Scientist: The target is a Solimonas protein of the polyketide cyclase / dehydrase and lipid transport family: MSAAAEAQALRFEHLVQINDPADVRIEALSREQLWRGLWLRAQAPKLFIPWLDEALIENLENGQLRRSLRFGSYEVRDIVHFEGDEAVRYEVQDSESGNRFELVMRIEEPAPQRLFVRFSYEAQSQDHRADNPLGDMVRSAYRHADEDTVFRIRQLAASGVLDAH
The starting minibinder is: SEEEIEEIKRLYNELLRLAKDPGASRSELKEVIERLIKAFQEIGYDFGVLEVLMRIAAVARRR

In silico complex, binder last:
């Protein structure tokens, strides 16, 4: 099976606008604040997912994180990769099926003061195929989660937490 | 099965409704999320959805 065919079958993206200079209702975030927020989401997940019962974070020598996040009897394990100050990539591990799930949050600034985050979901399971009867609902859930992430980053910014220097 | 899929859809809509309800308790939201996670697991759904569902709980909390 070709890598191109595999990638095409399993992809969903959602672009969330952060700043729009033409819309005064939106409080602007600096790029540095946004990056810090995305970084904190990986390092301190309970700030973003308060229902977690446990979050065990191990900083690896290569700068990656190994995480175990638990909610009740359910556990999510991942490896987090930081691509400079541009993107955070979550590689979720599923040892039982051998399937891989990946979430990338990438900062995009196509013009000055116009910030976006592109959320990219990639999986090797049938759950993301167009004929999945739950596909639309799952994609809706992803969009809600993405918007909540941004909402939490704005709350942290308003509190001064993201003004590290 | 069709019954399991419809139950998942119902629970998701219930979660969205509770997330918008200022009178909804934290325990009501947590219970629906746990039922959703279990329902997805029973049909063998992708592991990554569980993380997304846990993040939706954060939305419900802020309400």
């Amino acid at each position: 099976m070709s890598a191109a065919a595999e990638a095409q079958a399993l992809r969903f993206e959602h672009l969330v606008q952060i700043n729009d200079p033409a819309d005064v209702r939106i409080e602007a975030l600096s790029r540095e604040q946004l990056w810090r927020g995305l970084w904190l989401r990986a390092q301190a997940p309970k700030l973003f997912i308060p229902w977690l019962d446990e979050a065990l974070i191990e900083n690896l020598e290569n700068g990656q994180l190994r995480r175990s996040l638990r909610f009740g009897s359910y556990e999510v394990r991942d490896i987090v990769h930081f691509e400079g100050d541009e993107a955070v990539r979550y590689e979720v591990q599923d040892s039982e099926s051998g399937n891989r799930f990946e979430l990338v949050m990438r900062i995009e600034e196509p013009a000055p003061q116009r910030l976006f985050v592109r959320f990219s979901y990639e999986a090797q399971s049938q759950d993301h195929r167009a004929d999945n009867p739950l596909g639309d609902m799952v994609r809706s859930a992803y969009r809600h989660a993405d918007e909540d992430t941004v909402f939490r980053i704005r709350q942290l910014a308003a509190s001064g937490v993201l003004d590290a220097h | 099965s069709e019954e399991e899929i419809e139950e998942i859809k119902r629970l998701y809509n219930e979660l969205l409704r509770l997330a918008k309800d200022p009178g909804a308790s934290r325990s009501e939201l947590k219970e629906v999320i746990e039922r959703l996670i279990k329902a997805f697991q029973e049909i063998g759904y992708d592991f990554g959805v569980l993380e997304v569902l846990m993040r939706i709980a954060a939305v419900a909390r802020r309400r």
All structures and binding outcomes here are computed predictions, not measurements.

The first mutant has Val49Ile and Met54Tyr in the binder's third helix. Val49 grazes target Val138 and Tyr142, and Met54 rests on target Leu52 and Phe71. Does it bind more or less avidly?

Colleague: More avidly, the prediction suggests, so both substitutions are kept. Ile49 settles against target Val138, and Tyr54 lies on Phe71. Larger side chains may fill these hydrophobic patches better, though neither is tested alone.

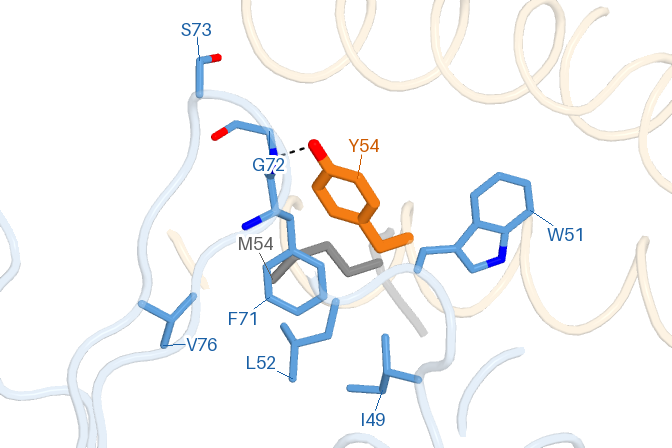
Met54Tyr near target Trp51, Leu52 and Phe71, with the old side chain gray, the new one orange and target residues blue. In every panel, a dashed line is a polar contact in that particular model; the description keeps to bonds found in a majority of the models.

Scientist: Next come Phe47Met, Ile49Leu and Val52Asn. On the target, Phe47 touches Tyr74, Ile49 touches Val138, and Val52 meets Ala141, Tyr142 and Ala145. Will the target be bound less tightly?

Colleague: Yes, less tightly, by prediction. Met47 and Leu49 keep those partners, but Asn52 loses target Ala141. Putting a polar amide against that hydrophobic helix face is one possible cost.

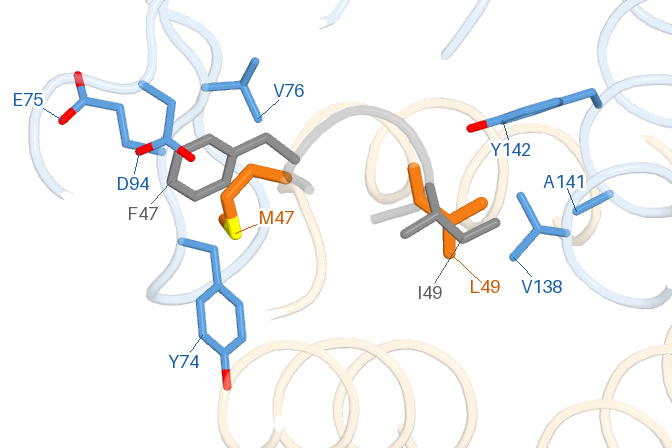
Phe47Met and Ile49Leu with target Tyr74, Val138 and Tyr142.

Scientist: Are Phe40Gln, Phe47Met and Glu51Lys expected to increase affinity? Binder Phe40, Phe47 and Glu51 lie against target Met137, Tyr74 and Phe71, respectively.

Colleague: No; a decrease is expected. The binder shifts, Gln40 loses steady contact, Met47 only brushes target Tyr74, and Lys51 moves to Val92. Lost hydrophobic packing or the reversed charge could be responsible.

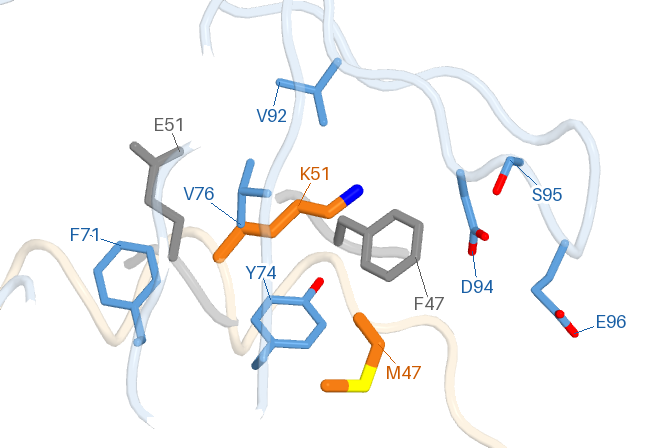
Glu51Lys and Phe47Met with target Phe71, Tyr74 and Val92.

Scientist: Binder Ile56 sits on target Ala141 and His144. Summarise the binding consequence of Ile56Val.

Colleague: Essentially unaltered predicted binding, so Ile56 stays. Valine reaches both partners, suggesting that the extra carbon adds little.

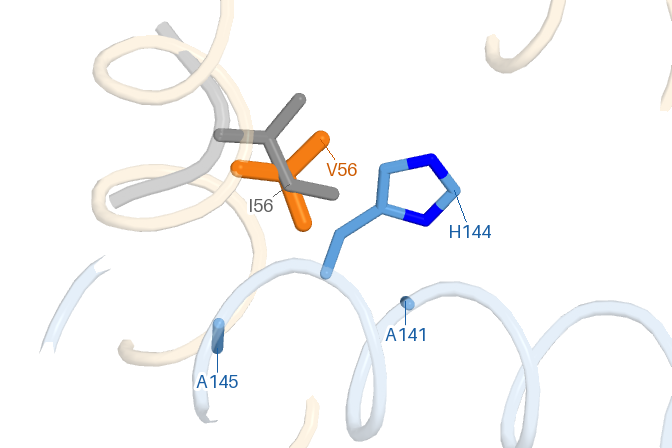
Ile56Val beside target Ala141, His144 and Ala145.

Scientist: In a binder loop, Tyr45 hydrogen-bonds to target Asn132 and packs against Leu134 and Val138. After Tyr45His, is binding more or less avid?

Colleague: Apparently neither, in the prediction, and Tyr45 stays. His45 merely skims target Asn132 and the binder repositions. Contacts gained elsewhere, such as binder Phe47 with target Leu10, may compensate.

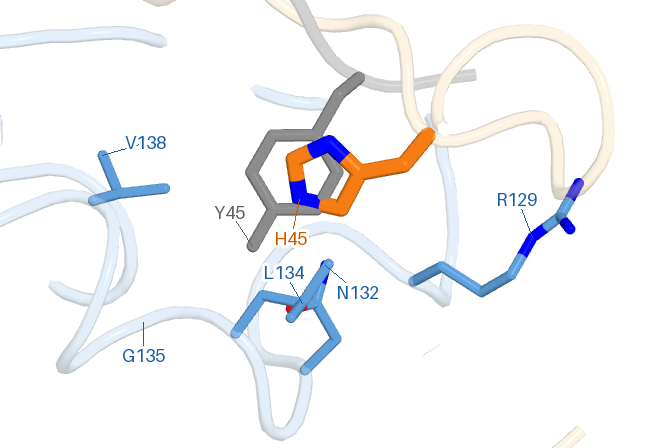
Tyr45His near target Asn132, Leu134 and Val138.

Scientist: Now Gly48Phe, Arg55Ile and Val59Ile. Gly48 hardly reaches target Phe101 and Tyr142. Arg55 touches target Ile49 and Ala145, close to Arg41, and Val59 touches target Asp148. Will the target be bound less tightly?

Colleague: No, more tightly, as modelled, and all three are carried forward. Phe48 nestles among target Tyr90, Val92, Phe101 and Leu103. Ile55 keeps the arginine's packing, and both new isoleucines touch target Asp148. Filling a hydrophobic pocket and removing a positive charge near target Arg41 could each help.

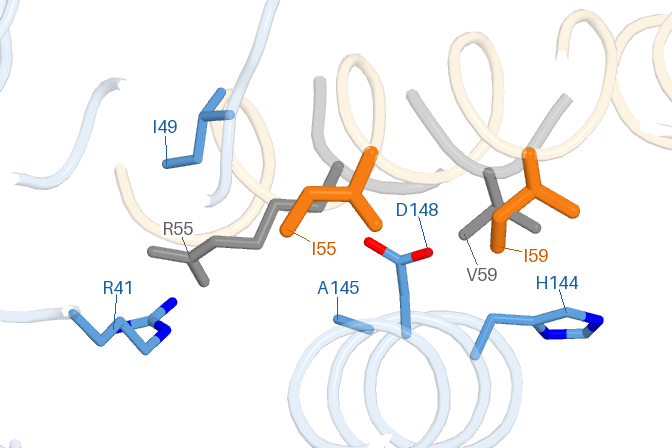
Arg55Ile and Val59Ile with target Arg41, Ile49, Ala145 and Asp148.

Scientist: Binder Tyr54 now lies against target Trp51 and Phe71. Is Tyr54Lys expected to increase affinity?

Colleague: No; a decrease is expected. The binder moves, and Lys54 touches target Tyr74 instead. A flexible, charged side chain probably covers that aromatic patch less well than a ring.

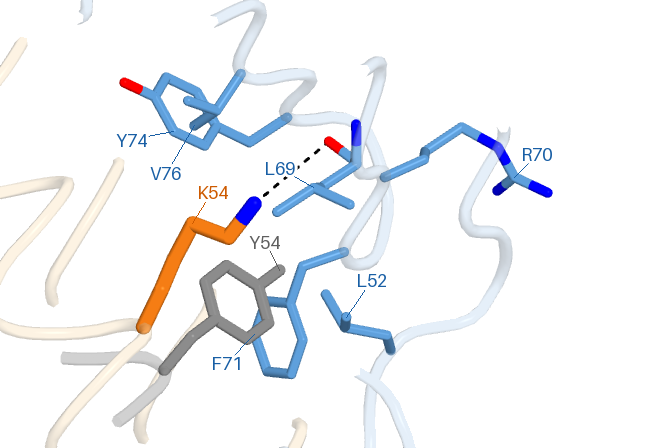
Tyr54Lys with target Phe71 and Tyr74, the old binder laid onto the new pose.

Scientist: Binder Leu50 rests on target Tyr74. What is the binding consequence of Leu50Phe?

Colleague: Little computed change, so it is not kept. Phe50 touches target Val76 instead, while binder Phe48 swaps target Val92 for Tyr121. The ring seems to rearrange the packing without improving it.

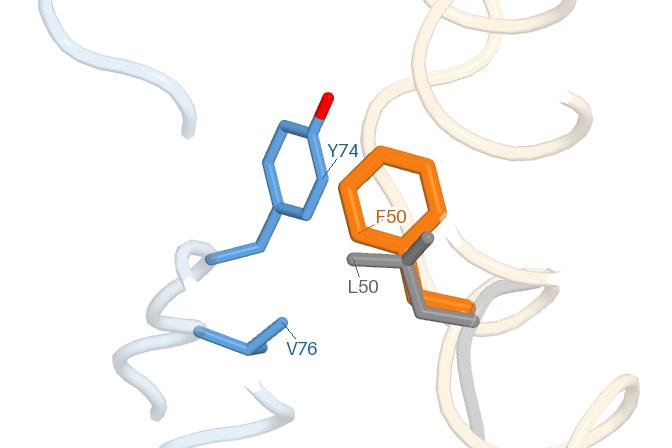
Leu50Phe beside target Tyr74 and Val76.

Scientist: Take Ile8Leu with Tyr45Leu. Ile8, in the first helix, touches target Leu134 and Met137, and Tyr45 meets target Asn132, Leu134 and Val138. More or less avid?

Colleague: Less avid, the prediction indicates. The binder shifts, Leu8 loses target Met137, and Leu45 has only glancing contacts and no hydrogen bond. Histidine also gave up that bond without a penalty, so thinner hydrophobic packing may matter more.

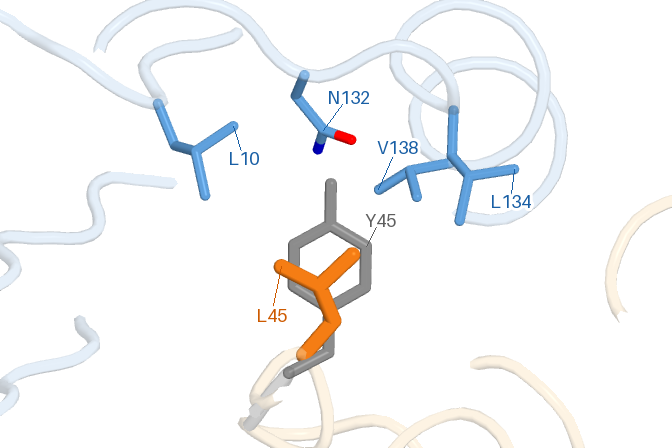
Tyr45Leu near target Asn132, Leu134 and Val138.

Scientist: Binder Phe47 now touches target Val76, and Phe48 occupies its pocket. Will the target be bound less tightly after Phe47Ile and Phe48Trp?

Colleague: No, about equally tightly by prediction, and neither is kept. Ile47 has no lasting contact, and Trp48 retains only target Val92 and Phe101. Gains elsewhere, including binder Leu16 on target His144, may offset the losses.

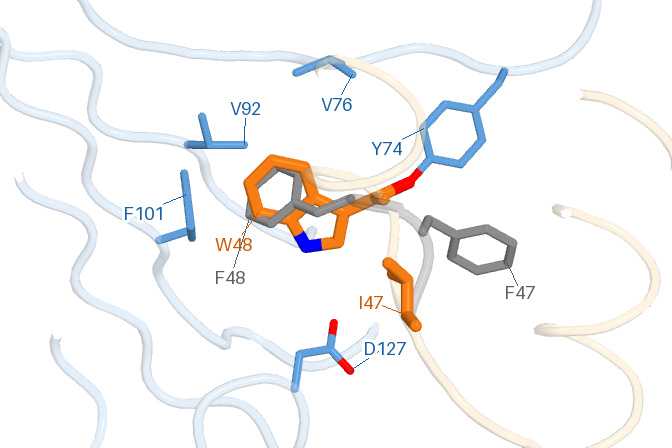
Phe48Trp and Phe47Ile with target Val76, Val92 and Phe101, the old binder laid onto the new pose.

Scientist: In the best design so far, Glu51 forms a salt bridge with target Arg41 and touches target Ile49 and Phe71. Is Glu51Val expected to increase affinity?

Colleague: No; a decrease is expected. The binder shifts, Val51 meets target Phe101 and Tyr142, and binder Phe48 loses target Val92 and Phe101. Glutamate may help position the helix, which would also fit the earlier Lys51 mutant.

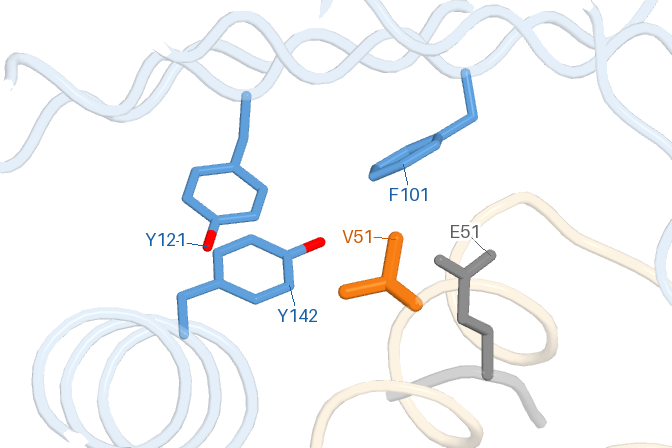
Glu51Val with target Phe101, Tyr121 and Tyr142, the old binder laid onto the new pose.

Scientist: Summarise the consequence of Gly44Asp, Asp46Ile and Ala58Met. In the binder's loop, Gly44 has no steady partner and Asp46 touches target Phe101. In its third helix, Ala58 touches target Pro50.

Colleague: Reduced predicted binding. The binder shifts, bringing Asp44 near target Asp94, Ile46 onto Tyr74, and Met58 onto His144 and Asp148. Repulsion between the aspartates or the bulk at binder position 58 could contribute.

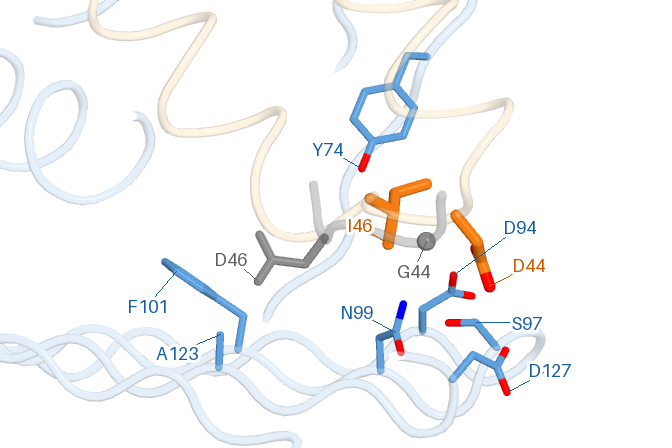
Asp46Ile and Gly44Asp with target Tyr74, Asp94 and Phe101.

Scientist: What about Gln41Asp with Phe48Tyr? Binder Gln41 touches target Tyr74, and Phe48 sits among target Tyr90, Val92, Phe101 and Leu103. Is binding more or less avid?

Colleague: Apparently neither; modelled binding looks unchanged, and both are left behind. Yet the binder moves, Asp41 scarcely reaches target Tyr74, and Tyr48 has no steady contact. The contacts don't explain this result, which cautions against crediting Phe48 alone for the earlier gain.

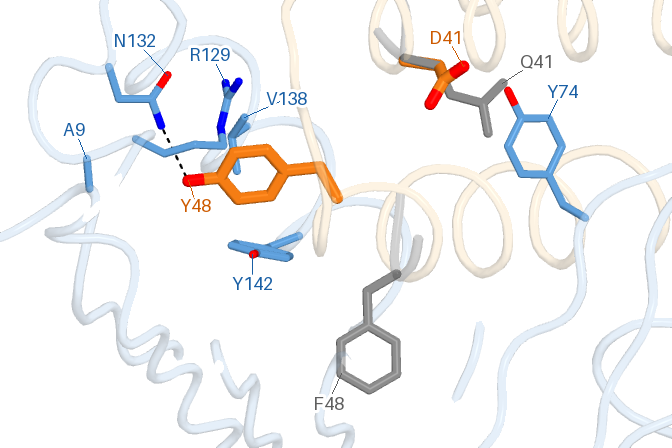
Phe48Tyr and Gln41Asp with target Tyr74, Val138 and Tyr142, the old binder laid onto the new pose.

Scientist: Next are Lys38Ile, Gln41Leu and Arg62Val. Lys38 grazes target Tyr74 and Gln41 rests on it. Arg62 makes a salt bridge with target Asp148 and touches Phe151, near Arg152. Will the target be bound less tightly?

Colleague: Yes, less tightly, according to the prediction. Leu41 keeps target Tyr74, but Ile38 and Val62 hold no steady contact. Losing the arginine's salt bridge and packing is a plausible cause, though not isolated.

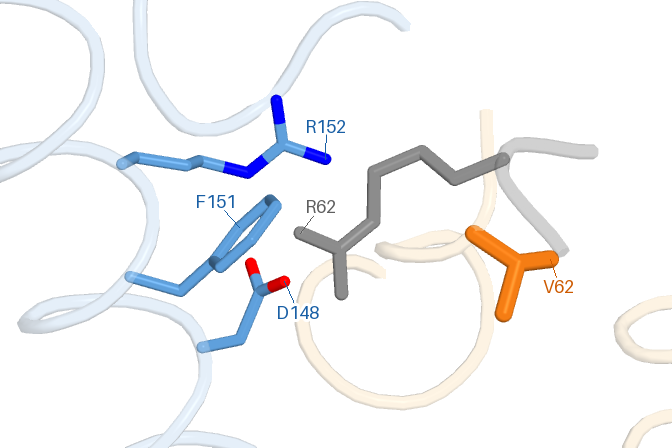
Arg62Val with target Asp148, Phe151 and Arg152.

Scientist: Back to binder Leu50, on target Tyr74. Is Leu50Ile expected to increase affinity?

Colleague: Yes, an increase is expected, and it is kept. Ile50 touches target Phe71, Tyr74 and Val76, while binder Glu34 gains hydrogen bonds to target Ser73. Since phenylalanine brought no gain, the branched shape probably matters more than size.

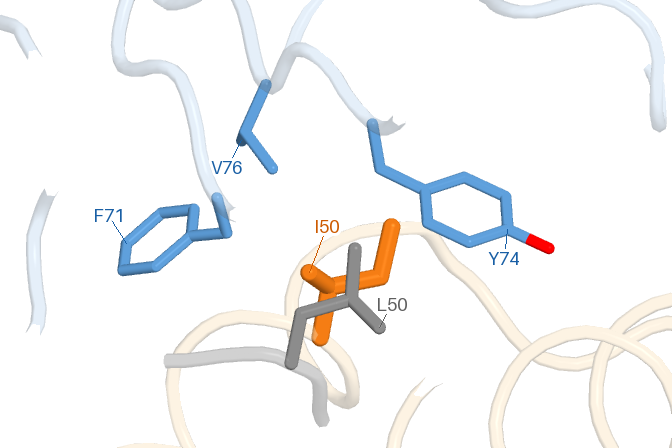
Leu50Ile among target Phe71, Tyr74 and Val76.

Scientist: Glu34, in the second helix, now bonds to the side chain and backbone of target Ser73 and touches Tyr74. Summarise the consequence of Glu34Phe.

Colleague: Reduced binding, as computed. Phe34 keeps target Tyr74 but cannot make those hydrogen bonds. This edge of the site may prefer a polar side chain.

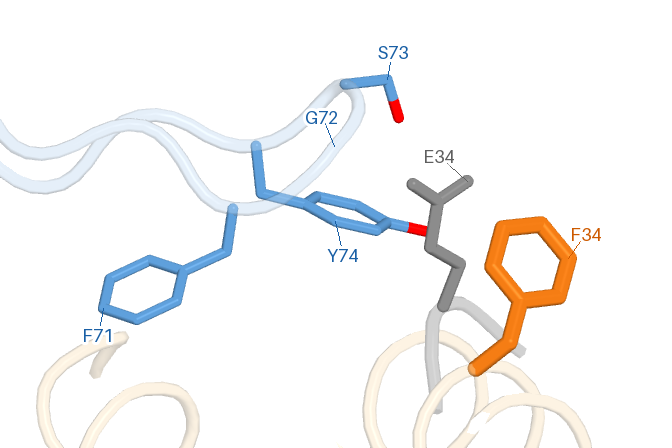
Glu34Phe beside target Ser73 and Tyr74.

Scientist: Binder Phe47 touches target Val76. After Phe47Val, is binding more or less avid?

Colleague: More avid, the prediction suggests, so Val47 is kept. It rests against target Asp94, and binder Ala57 regains target Trp51. A small side chain may seat the helix better, although the contacts offer no clear explanation. Binder Glu34 loses its bonds to target Ser73, so those seem dispensable.

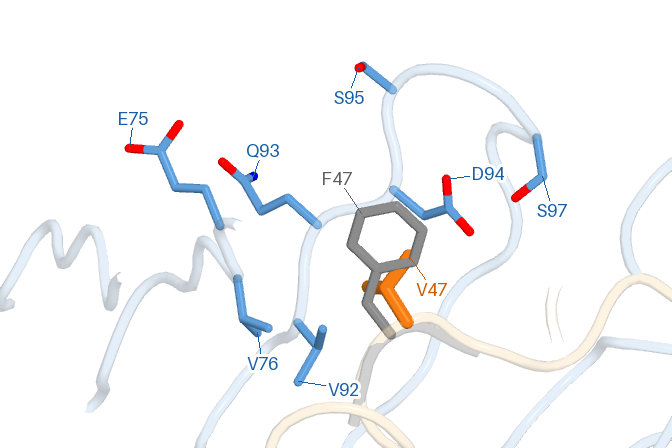
Phe47Val near target Val76, Val92 and Asp94.

Scientist: Consider Leu29Ile, Phe40Leu and Ala58Gly. On the target, Leu29 touches Trp51, Phe40 touches Met137 and Val138, and Ala58 touches Pro50 and Trp51. Will the target be bound less tightly?

Colleague: No, more tightly, by prediction, and all three are kept. Ile29 stays on target Trp51, while Leu40 only skims Leu134 and Met137. The backbones of Gly58 and binder Ala57 hydrogen-bond to target Arg152 and Trp51, respectively. Glycine may allow a closer approach there, outweighing binder Ile50's loss of target Phe71 and Val76, but the credit cannot be divided.

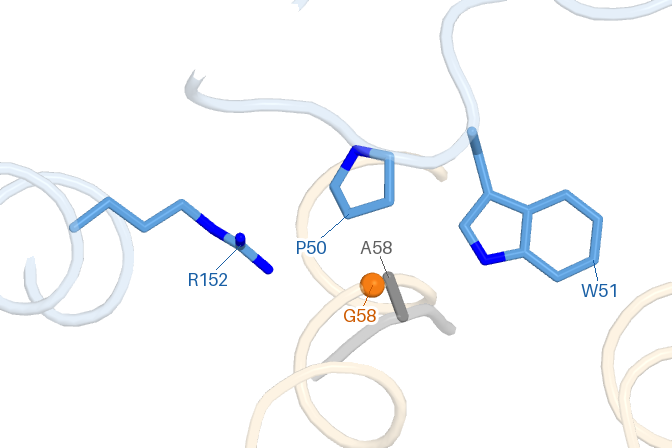
Ala58Gly with target Pro50, Trp51 and Arg152.

Scientist: Which design is best overall?

Colleague: That last mutant, predicted to bind far better than the start, with a confidently modelled interface: SEEEIEEIKRLYNELLRLAKDPGASRSEIKEVIERLIKALQEIGYDVFIIEVLYIIAGIARRR

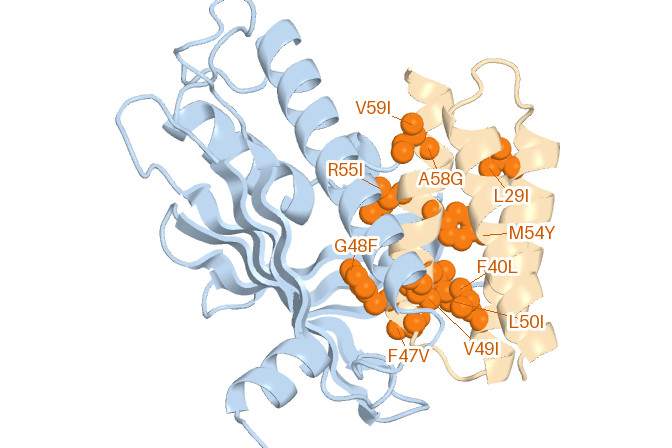
The final complex, with the target pale blue, the binder pale orange and side chains that differ from the start as orange spheres.

Scientist: So what does this target want from a binder?

Colleague: The predictions favor a largely hydrophobic third helix. That means an aromatic at 54 against target Trp51 and Phe71, isoleucine at 50 against Tyr74, and valine at 47. Branched hydrophobic residues at 52, 55, 56 and 59 line the target helix from Ala141 to Asp148. Phe48 in the pocket by target Phe101, Ile49 and Gly58 belong to favorable combinations, though none is tested alone.

Around that core, binder Ile8, Tyr12 and Tyr45 cover the target from Asn132 to Ala141. The predictions also favor keeping binder Glu34, Glu51 and Arg62, the last paired with target Asp148. They argue against lysine at 54, valine at 51 and phenylalanine at 34 and, less certainly, against polar residues at 40 or 52, an acid at 44 and bulk at 58.